The starting design was an antibody Fv, with a heavy chain (HC) and a light chain (LC), set against a MarR family transcriptional regulator from Actinomycetes.

Target sequence: MPAKSPKPKKSKASHEVEVRRVYDPPEPVDGVRVLVDRLWPRGMAKGDERIAGVEWCKDVAPSSELRTWYGHEEERFGEFAERYRAELAEGAAGEALAHLRELAAGGPLTLLTSTKAVPLSHAAVLREVLGEG

Starting design: VH: EVQLQESGPSLVKPSQTLSLTCSVTGDSITKYIWSWIRKFPGNKLEYMGYIDFYGDTSYHPSLKSRISITRDTSKNQHYLQLSSVTTEDTATYYCANQNYDYWGEGTLVTVSA VL: DIVLTQSPATLSVTPGDSVSLSCRASQSVGDELHWYQQKSHESPRLLIKYADESLSGIPSRFSGSGSGTDFTLSINSVETEDFGMYFCQQVFNLPFTFGGGTKLEIK

A model of the two together, with the target as the first chain:
Amino acid sequence: MPAKSPKPKKSKASHEVEVRRVYDPPEPVDGVRVLVDRLWPRGMAKGDERIAGVEWCKDVAPSSELRTWYGHEEERFGEFAERYRAELAEGAAGEALAHLRELAAGGPLTLLTSTKAVPLSHAAVLREVLGEG
Amino acid sequence: EVQLQESGPSLVKPSQTLSLTCSVTGDSITKYIWSWIRKFPGNKLEYMGYIDFYGDTSYHPSLKSRISITRDTSKNQHYLQLSSVTTEDTATYYCANQNYDYWGEGTLVTVSA
Amino acid sequence: DIVLTQSPATLSVTPGDSVSLSCRASQSVGDELHWYQQKSHESPRLLIKYADESLSGIPSRFSGSGSGTDFTLSINSVETEDFGMYFCQQVFNLPFTFGGGTKLEIK
Repeated sequence: MPAKSPKPKKSKASHEVEVRRVYDPPEPVDGVRVLVDRLWPRGMAKGDERIAGVEWCKDVAPSSELRTWYGHEEERFGEFAERYRAELAEGAAGEALAHLRELAAGGPLTLLTSTKAVPLSHAAVLREVLGEG
Repeated sequence: EVQLQESGPSLVKPSQTLSLTCSVTGDSITKYIWSWIRKFPGNKLEYMGYIDFYGDTSYHPSLKSRISITRDTSKNQHYLQLSSVTTEDTATYYCANQNYDYWGEGTLVTVSA
Repeated sequence: DIVLTQSPATLSVTPGDSVSLSCRASQSVGDELHWYQQKSHESPRLLIKYADESLSGIPSRFSGSGSGTDFTLSINSVETEDFGMYFCQQVFNLPFTFGGGTKLEIK
């Protein structure tokens, strides 16, 4: 009987997708960190420690038309999420989503957004989408 | 310390191209997003567009056919070109660092026959 | 474009007065609104970011409030250096737009 350690177990945590505000300090458990806003956050240069080495995946963000319609109004979130999922099904947004799926397959992925109301953000929808599968 | 300075002609004739330079000292322009804002007579401010740290641009839709924002990383400068100008383009032009609250001093450009 | 309407256009006050400046957006911009001050012959200066967030180096007498479509800049006990133009700017969606400004002047 071999006395060797078993192979490392697969961990659900190595494929988890989280959402954090870009202004929060990074944590080691974040894994790969990707900014998913179309617009760069105010008050941060590329070299800021909170986003050092962070990929800016702006093409995954909702269209300007959809974002303007939504206005982050809570009563519109359900329809926003449905329309955003439709945008993610094709085009540049779909290609960007595929890239995020590839990153998530490689380990923990943290989506970053400047939005204060994270549960009403497109990043919250993205986390759900990336968790499906 | 990041510092910005606009330069270019103060008088431009109608139908010509307005060309302005923003010279940046104190850090590399590749680390930041750079924008142009203009202030018309009567204190109306207009955000014209930006160039990001990858060199990608975004422009105000009303200017999109006439505007070009470019950069030269070896000179640490970025540029505004606005073609086919009219007297309605008379304004004080600012370059600004969109990431932080850094602005150039502004330069008045008058478009007059 | 998202239109920002500032009121009043001019506000005449005596130093020591407390004032409120209004900015109303044509559609919701969440909290993505900034306030700037511009004095004569100077560049704009950021006072308040994201509706209500203070900035290092800005006197505490400046404060912001509001979300969605209605925003307020408050100045508690106006000082002589505060006279000048005040602008709001939305950064919710492109094109970014500014309000028409409020001139704060001495009575």

Residues are numbered sequentially along each chain, not by an antibody convention. Every structure and effect described here is a model's prediction, plausible but untested by experiment.

The HC loops lay over the target's Trp40 to Lys46 stretch and reached its Trp56 and Lys58. The LC met the target from Ser64 to Glu73, and also at Lys116, while both chains contacted target Arg42. Each trial made one or more replacements in the reference, the best design up to that point, and was compared with it.

## Trial 1: HC D52L + LC D52Q

Scoring HC D52L + LC D52Q suggested far poorer binding to the target. HC Asp52, in CDR-H2, had formed a salt bridge with target Lys58, and LC Asp52, in CDR-L2, one with target Lys116. The variant could not be placed reliably. Neither leucine nor glutamine carries a charge to pair with lysine, a likely cause, though their shares could not be separated. The starting design remained the reference.

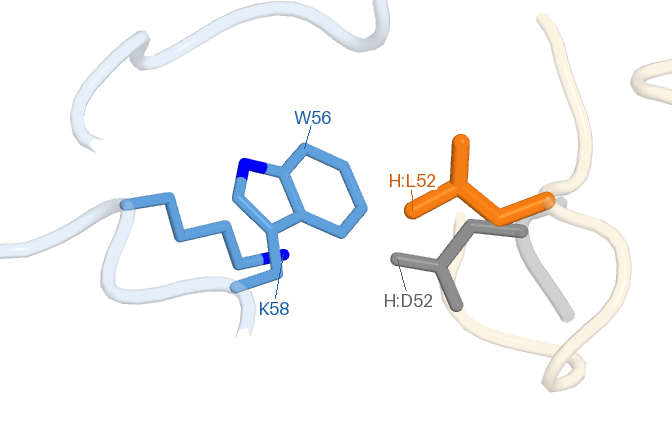
HC D52L near target Trp56 and Lys58, with the old side chain in gray, the new one in orange and target residues in blue. These views use one predicted model apiece and draw its polar contacts as dashes; the discussion ignores those that don't recur across predictions.

## Trial 2: LC F92Q

LC F92Q weakened predicted binding. In CDR-L3, Phe92 had rested against target Arg67, Gly71 and His72, with a backbone hydrogen bond to Arg67. Glutamine kept that bond and added hydrogen bonds to the Arg67 backbone and His72, but the packing disappeared and HC Tyr100 loosened its hold. Neutral hydrogen bonds apparently did not repay those losses, and the replacement was dropped.

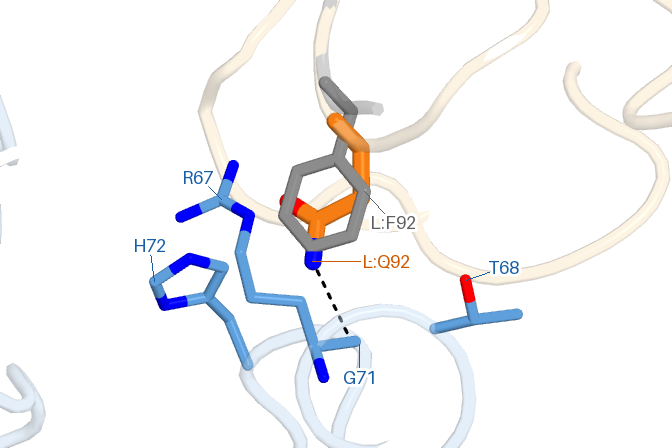
LC F92Q beside target Arg67, Thr68, Gly71 and His72.

## Trial 3: HC F53I + LC Q89Y

The computed consequence of HC F53I + LC Q89Y was greatly weakened binding. HC Phe53 had nestled against target Trp40, Lys46 and Trp56, whereas LC Gln89 had no lasting target contact. No dependable pose emerged. Isoleucine may have been a poor substitute for a flat ring among tryptophans, or the bulky tyrosine may have disturbed CDR-L3. Neither was kept.

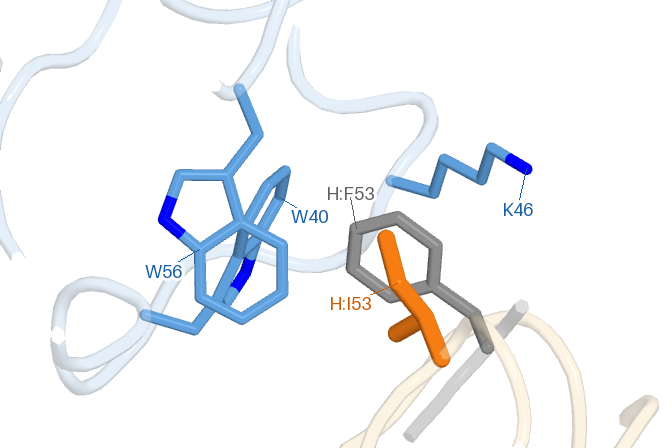
HC F53I among target Trp40, Lys46 and Trp56.

## Trial 4: HC Y54D + N99D

Predicted binding under HC Y54D + N99D was roughly preserved. Tyr54 had leaned on target Trp56, and its aspartate successor made no consistent contact. In CDR-H3, Asn99 had engaged target Gly43, Met44 and Ala45, but Asp99 only hydrogen-bonded to the Gly43 backbone. The pose shifted, and LC Gln27 gained a bond to the target's Thr68 backbone. Added negative charge near a basic surface may have offset the lost packing. The reference stayed unchanged.

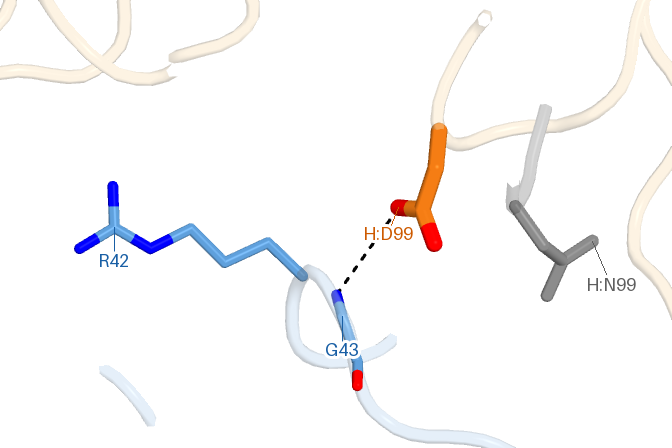
HC N99D near target Arg42 and Gly43, with the old binder laid onto the new pose.

## Trial 5: HC D52Y

It seemed that HC D52Y, placed in the reference, was unfavorable to predicted binding. The aspartate that paired with target Lys58 became a large, neutral ring, and the binder's position became uncertain. This lone replacement suggested that the site preferred a small acid, so Asp52 stayed.

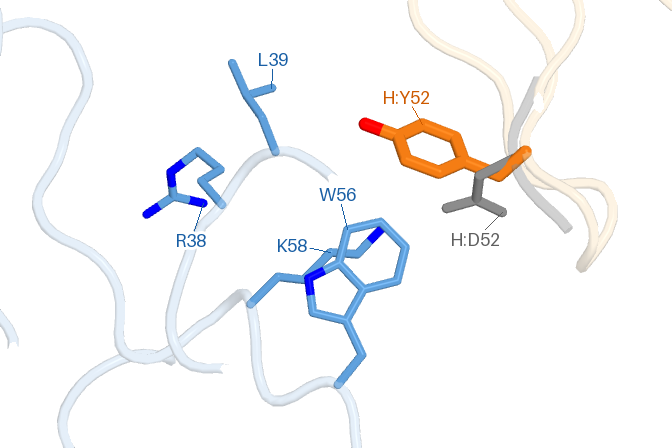
HC D52Y near target Arg38, Leu39, Trp56 and Lys58.

## Trial 6: HC Y32M + D101K

Scoring HC Y32M + D101K pointed to much poorer binding. Tyr32, in CDR-H1, had touched target Ala45, and Asp101, in CDR-H3, had formed a salt bridge with target Arg42. The variant found no convincing pose. Lysine facing arginine would turn attraction into repulsion, although the missing tyrosine ring could also have mattered. Both were discarded.

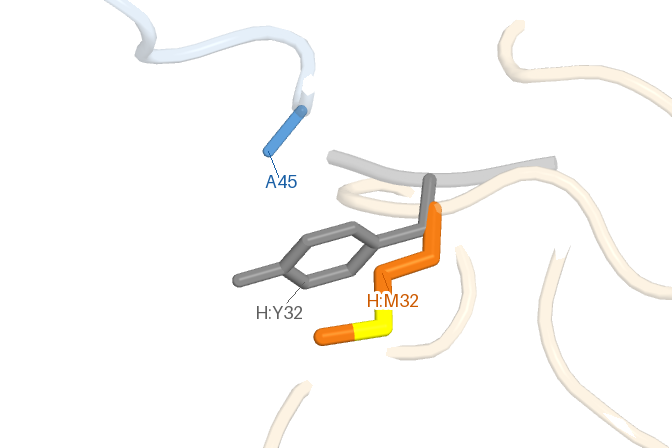
HC Y32M next to target Ala45.

## Trial 7: HC N99K

HC N99K sharply weakened predicted binding. Asn99 had fitted closely along target Gly43 to Ala45, hydrogen-bonding to the backbone, and with lysine there the complex could not be modelled with confidence. Since aspartate had been tolerated in a pair, lysine's length or its positive charge near target Arg42 was the probable obstacle. Asn99 was retained.

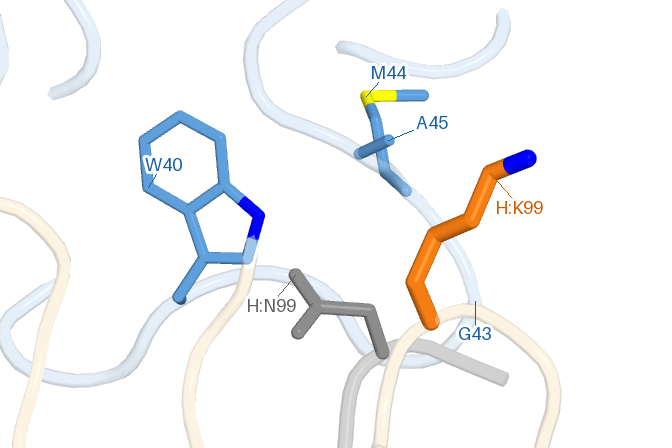
HC N99K beside target Trp40, Gly43, Met44 and Ala45.

## Trial 8: LC E32T + F92E

The modelled consequence of LC E32T + F92E was weakened binding. Glu32, in CDR-L1, had only grazed target Arg67 and Ser114, while Phe92 had covered target Arg67, Gly71 and His72. The pair removed an acid at one position and exchanged a ring for an acid at the other. Without a trustworthy pose, the contacts could not show which mattered, and neither went forward.

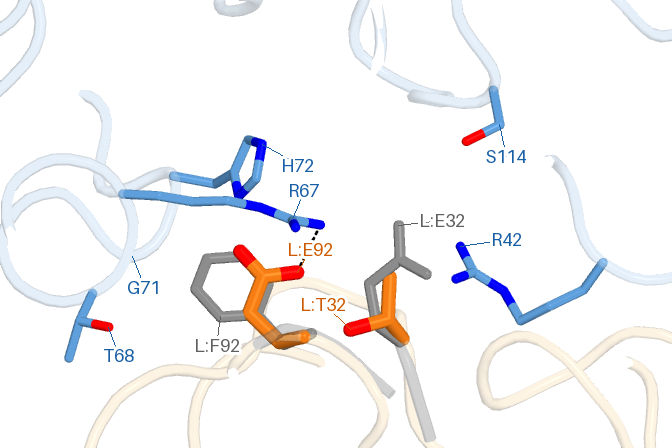
LC E32T + F92E near target Arg42, Arg67, Thr68, Gly71, His72 and Ser114.

## Trial 9: HC S58D + LC G30L

Predicted binding under HC S58D + LC G30L was improved. HC Ser58 had held no steady contact and LC Gly30 had merely brushed target Gly71. Neither new side chain settled against the target, so direct contacts did not explain the gain.

The pose moved, however. LC Asp31 gained a salt bridge with target Arg42, HC Tyr54 met target Lys46, and LC Gln27 bonded to the target's Thr68 backbone. HC Lys31, Tyr32 and Asp56 lost contacts with target Lys46, Ala45 and Lys58, respectively. The benefit may have come from this reseating, and the pair entered the reference together.

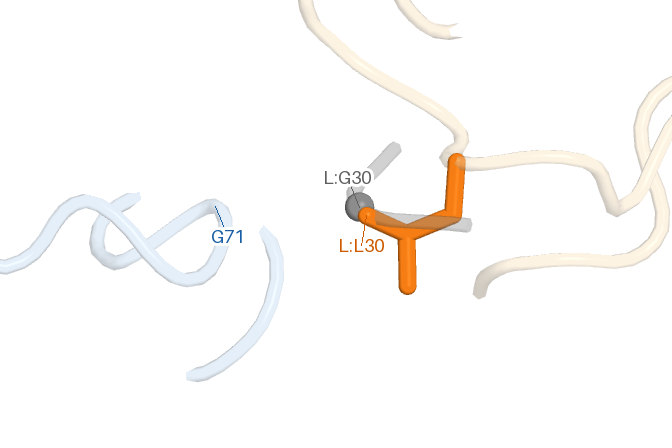
LC G30L next to target Gly71.

## Trial 10: LC S28A + N93S

LC S28A + N93S appeared unfavorable to binding when modelled in the new reference. Position 28 had no stable contact before or after. Asn93, in CDR-L3, had packed against target Ser64 and Arg67 and hydrogen-bonded to Thr68 and the Ser64 backbone. The shorter serine kept only the Thr68 bond, and LC Gln27 lost its own. Either replacement could have contributed, and both were set aside.

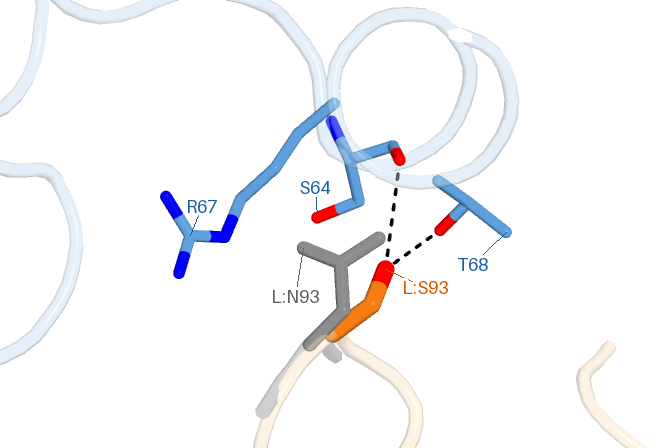
LC N93S beside target Ser64, Arg67 and Thr68.

## Trial 11: LC F96M

Scoring LC F96M suggested far poorer binding. Phe96, in CDR-L3, had pressed against target Leu39, whereas methionine only skimmed target Arg42. The pose shifted, and despite some new contacts elsewhere, LC Asp31 and Glu32 lost their salt bridges to Arg42. The rigid ring probably positioned the binder in a way that a flexible chain could not, so Phe96 stayed.

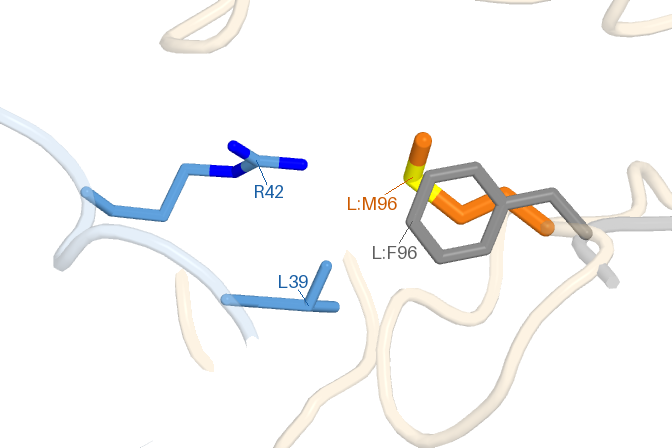
LC F96M near target Leu39 and Arg42.

## Trial 12: HC K31E

HC K31E improved predicted binding. Lys31, in CDR-H1, had made only glancing contact with target Lys46, a residue of like charge. Glutamate formed a salt bridge with it. Reversing the charge plausibly turned repulsion into attraction, and this design became the reference.

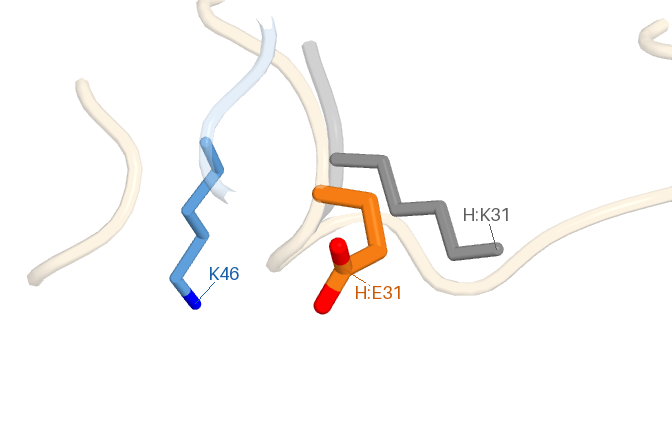
HC K31E facing target Lys46.

## Trial 13: LC Y50E

The predicted consequence of LC Y50E was weakened binding. Tyr50, in CDR-L2, had lain against target Arg42, which glutamate scarcely reached. Other contacts formed, but the salt bridges from LC Asp31 to Arg42 and from HC Glu31 to target Lys46 disappeared. With acids already nearby, the arginine seemed better served by an aromatic face, and Tyr50 was kept.

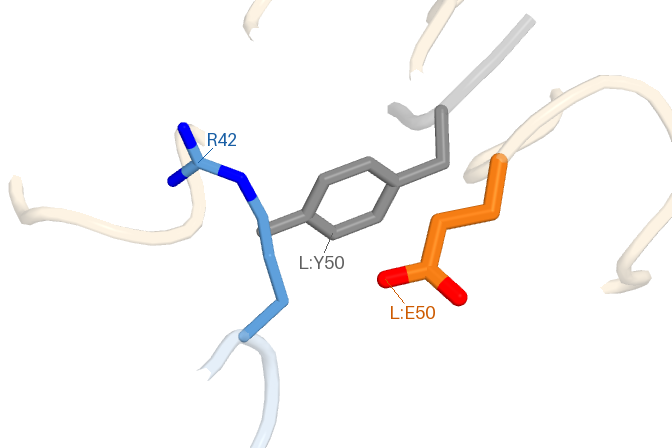
LC Y50E beside target Arg42.

## Trial 14: LC F92D

Computed binding under LC F92D was improved. In this reference, Phe92 offered only its backbone hydrogen bond to target Arg67. Aspartate preserved it, added a salt bridge to Arg67, and both hydrogen-bonded to and packed against target His72, which LC Leu30 now also touched. The charge probably supplied what glutamine had lacked. The earlier glutamate was no direct comparison, being longer, paired with LC E32T and tried before the pose moved. Asp92 joined the reference.

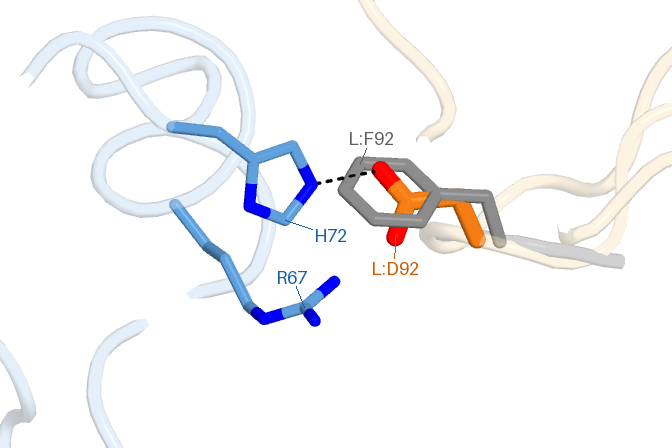
LC F92D beside target Arg67 and His72.

## Trial 15: LC N93S

It seemed that LC N93S, placed alone in the reference, was of little consequence for predicted binding. Asn93 had hydrogen-bonded to target Ser64, Arg67 and Thr68, while serine made only faint contact with the last two. The contacts did not explain this tolerance, though neighboring Asp92 may now have secured the loop. The reference kept its asparagine.

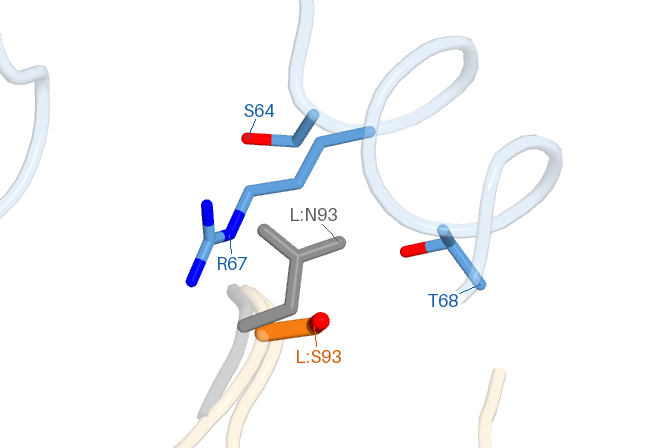
LC N93S alongside target Ser64, Arg67 and Thr68.

## Trial 16: HC D52L + LC L94I

Scoring HC D52L + LC L94I suggested poorer binding. HC Leu52 still touched target Trp56 and Lys58 but could not form aspartate's salt bridge. In CDR-L3, Leu94 had reached target Arg38 and Leu39, and isoleucine held only Leu39. The lost charge fitted the earlier trials at HC position 52, although the isoleucine may have added to the cost. Neither was adopted.

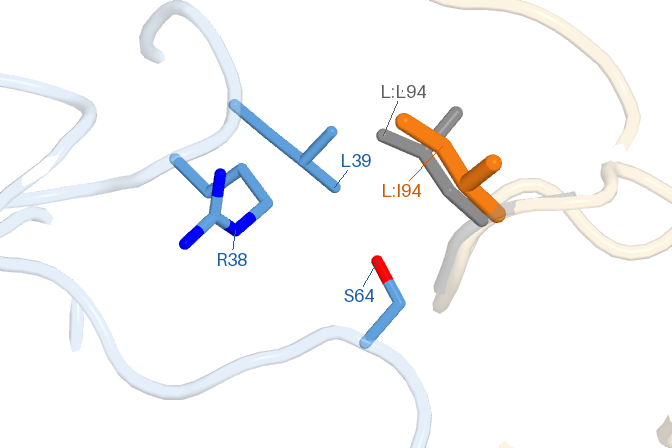
LC L94I near target Arg38, Leu39 and Ser64.

## The final design and the target's preferences

The best design came from trial 14 and carried HC K31E + S58D and LC G30L + F92D. It was predicted to bind far better than the start, with a confidently modelled interface.

Final design: VH: EVQLQESGPSLVKPSQTLSLTCSVTGDSITEYIWSWIRKFPGNKLEYMGYIDFYGDTDYHPSLKSRISITRDTSKNQHYLQLSSVTTEDTATYYCANQNYDYWGEGTLVTVSA VL: DIVLTQSPATLSVTPGDSVSLSCRASQSVLDELHWYQQKSHESPRLLIKYADESLSGIPSRFSGSGSGTDFTLSINSVETEDFGMYFCQQVDNLPFTFGGGTKLEIK

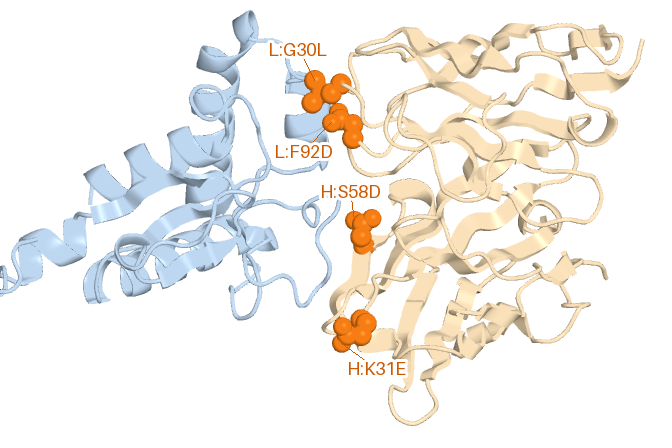
The whole final complex, with the target in pale blue, the binder in pale orange and side chains that differ from the start as orange spheres.

The predictions favored acids facing the target's basic residues: HC Asp52 at Lys58, LC Asp92 at Arg67 and His72, and LC Asp31, Glu32 and Glu53 around Arg42. They also preferred glutamate to lysine at HC position 31, although its salt bridge to target Lys46 was not evident in the final model.

Alongside the charges, they favored aromatic rings at LC Phe96, against target Leu39, and LC Tyr50, against target Arg42. HC Ile33, Phe53 and Tyr54 covered the target's Trp40 and Trp56 patch, and LC Leu94 met its Arg38 and Leu39, though none was tested alone. HC Asp58 and LC Leu30 were supported only as a pair, and LC position 93 accepted asparagine or serine once Asp92 was present.

The predictions argued against lysine in CDR-H3, against neutralizing HC Asp52, and against giving up the ring at LC position 50 or 96, even for an acid beside an arginine.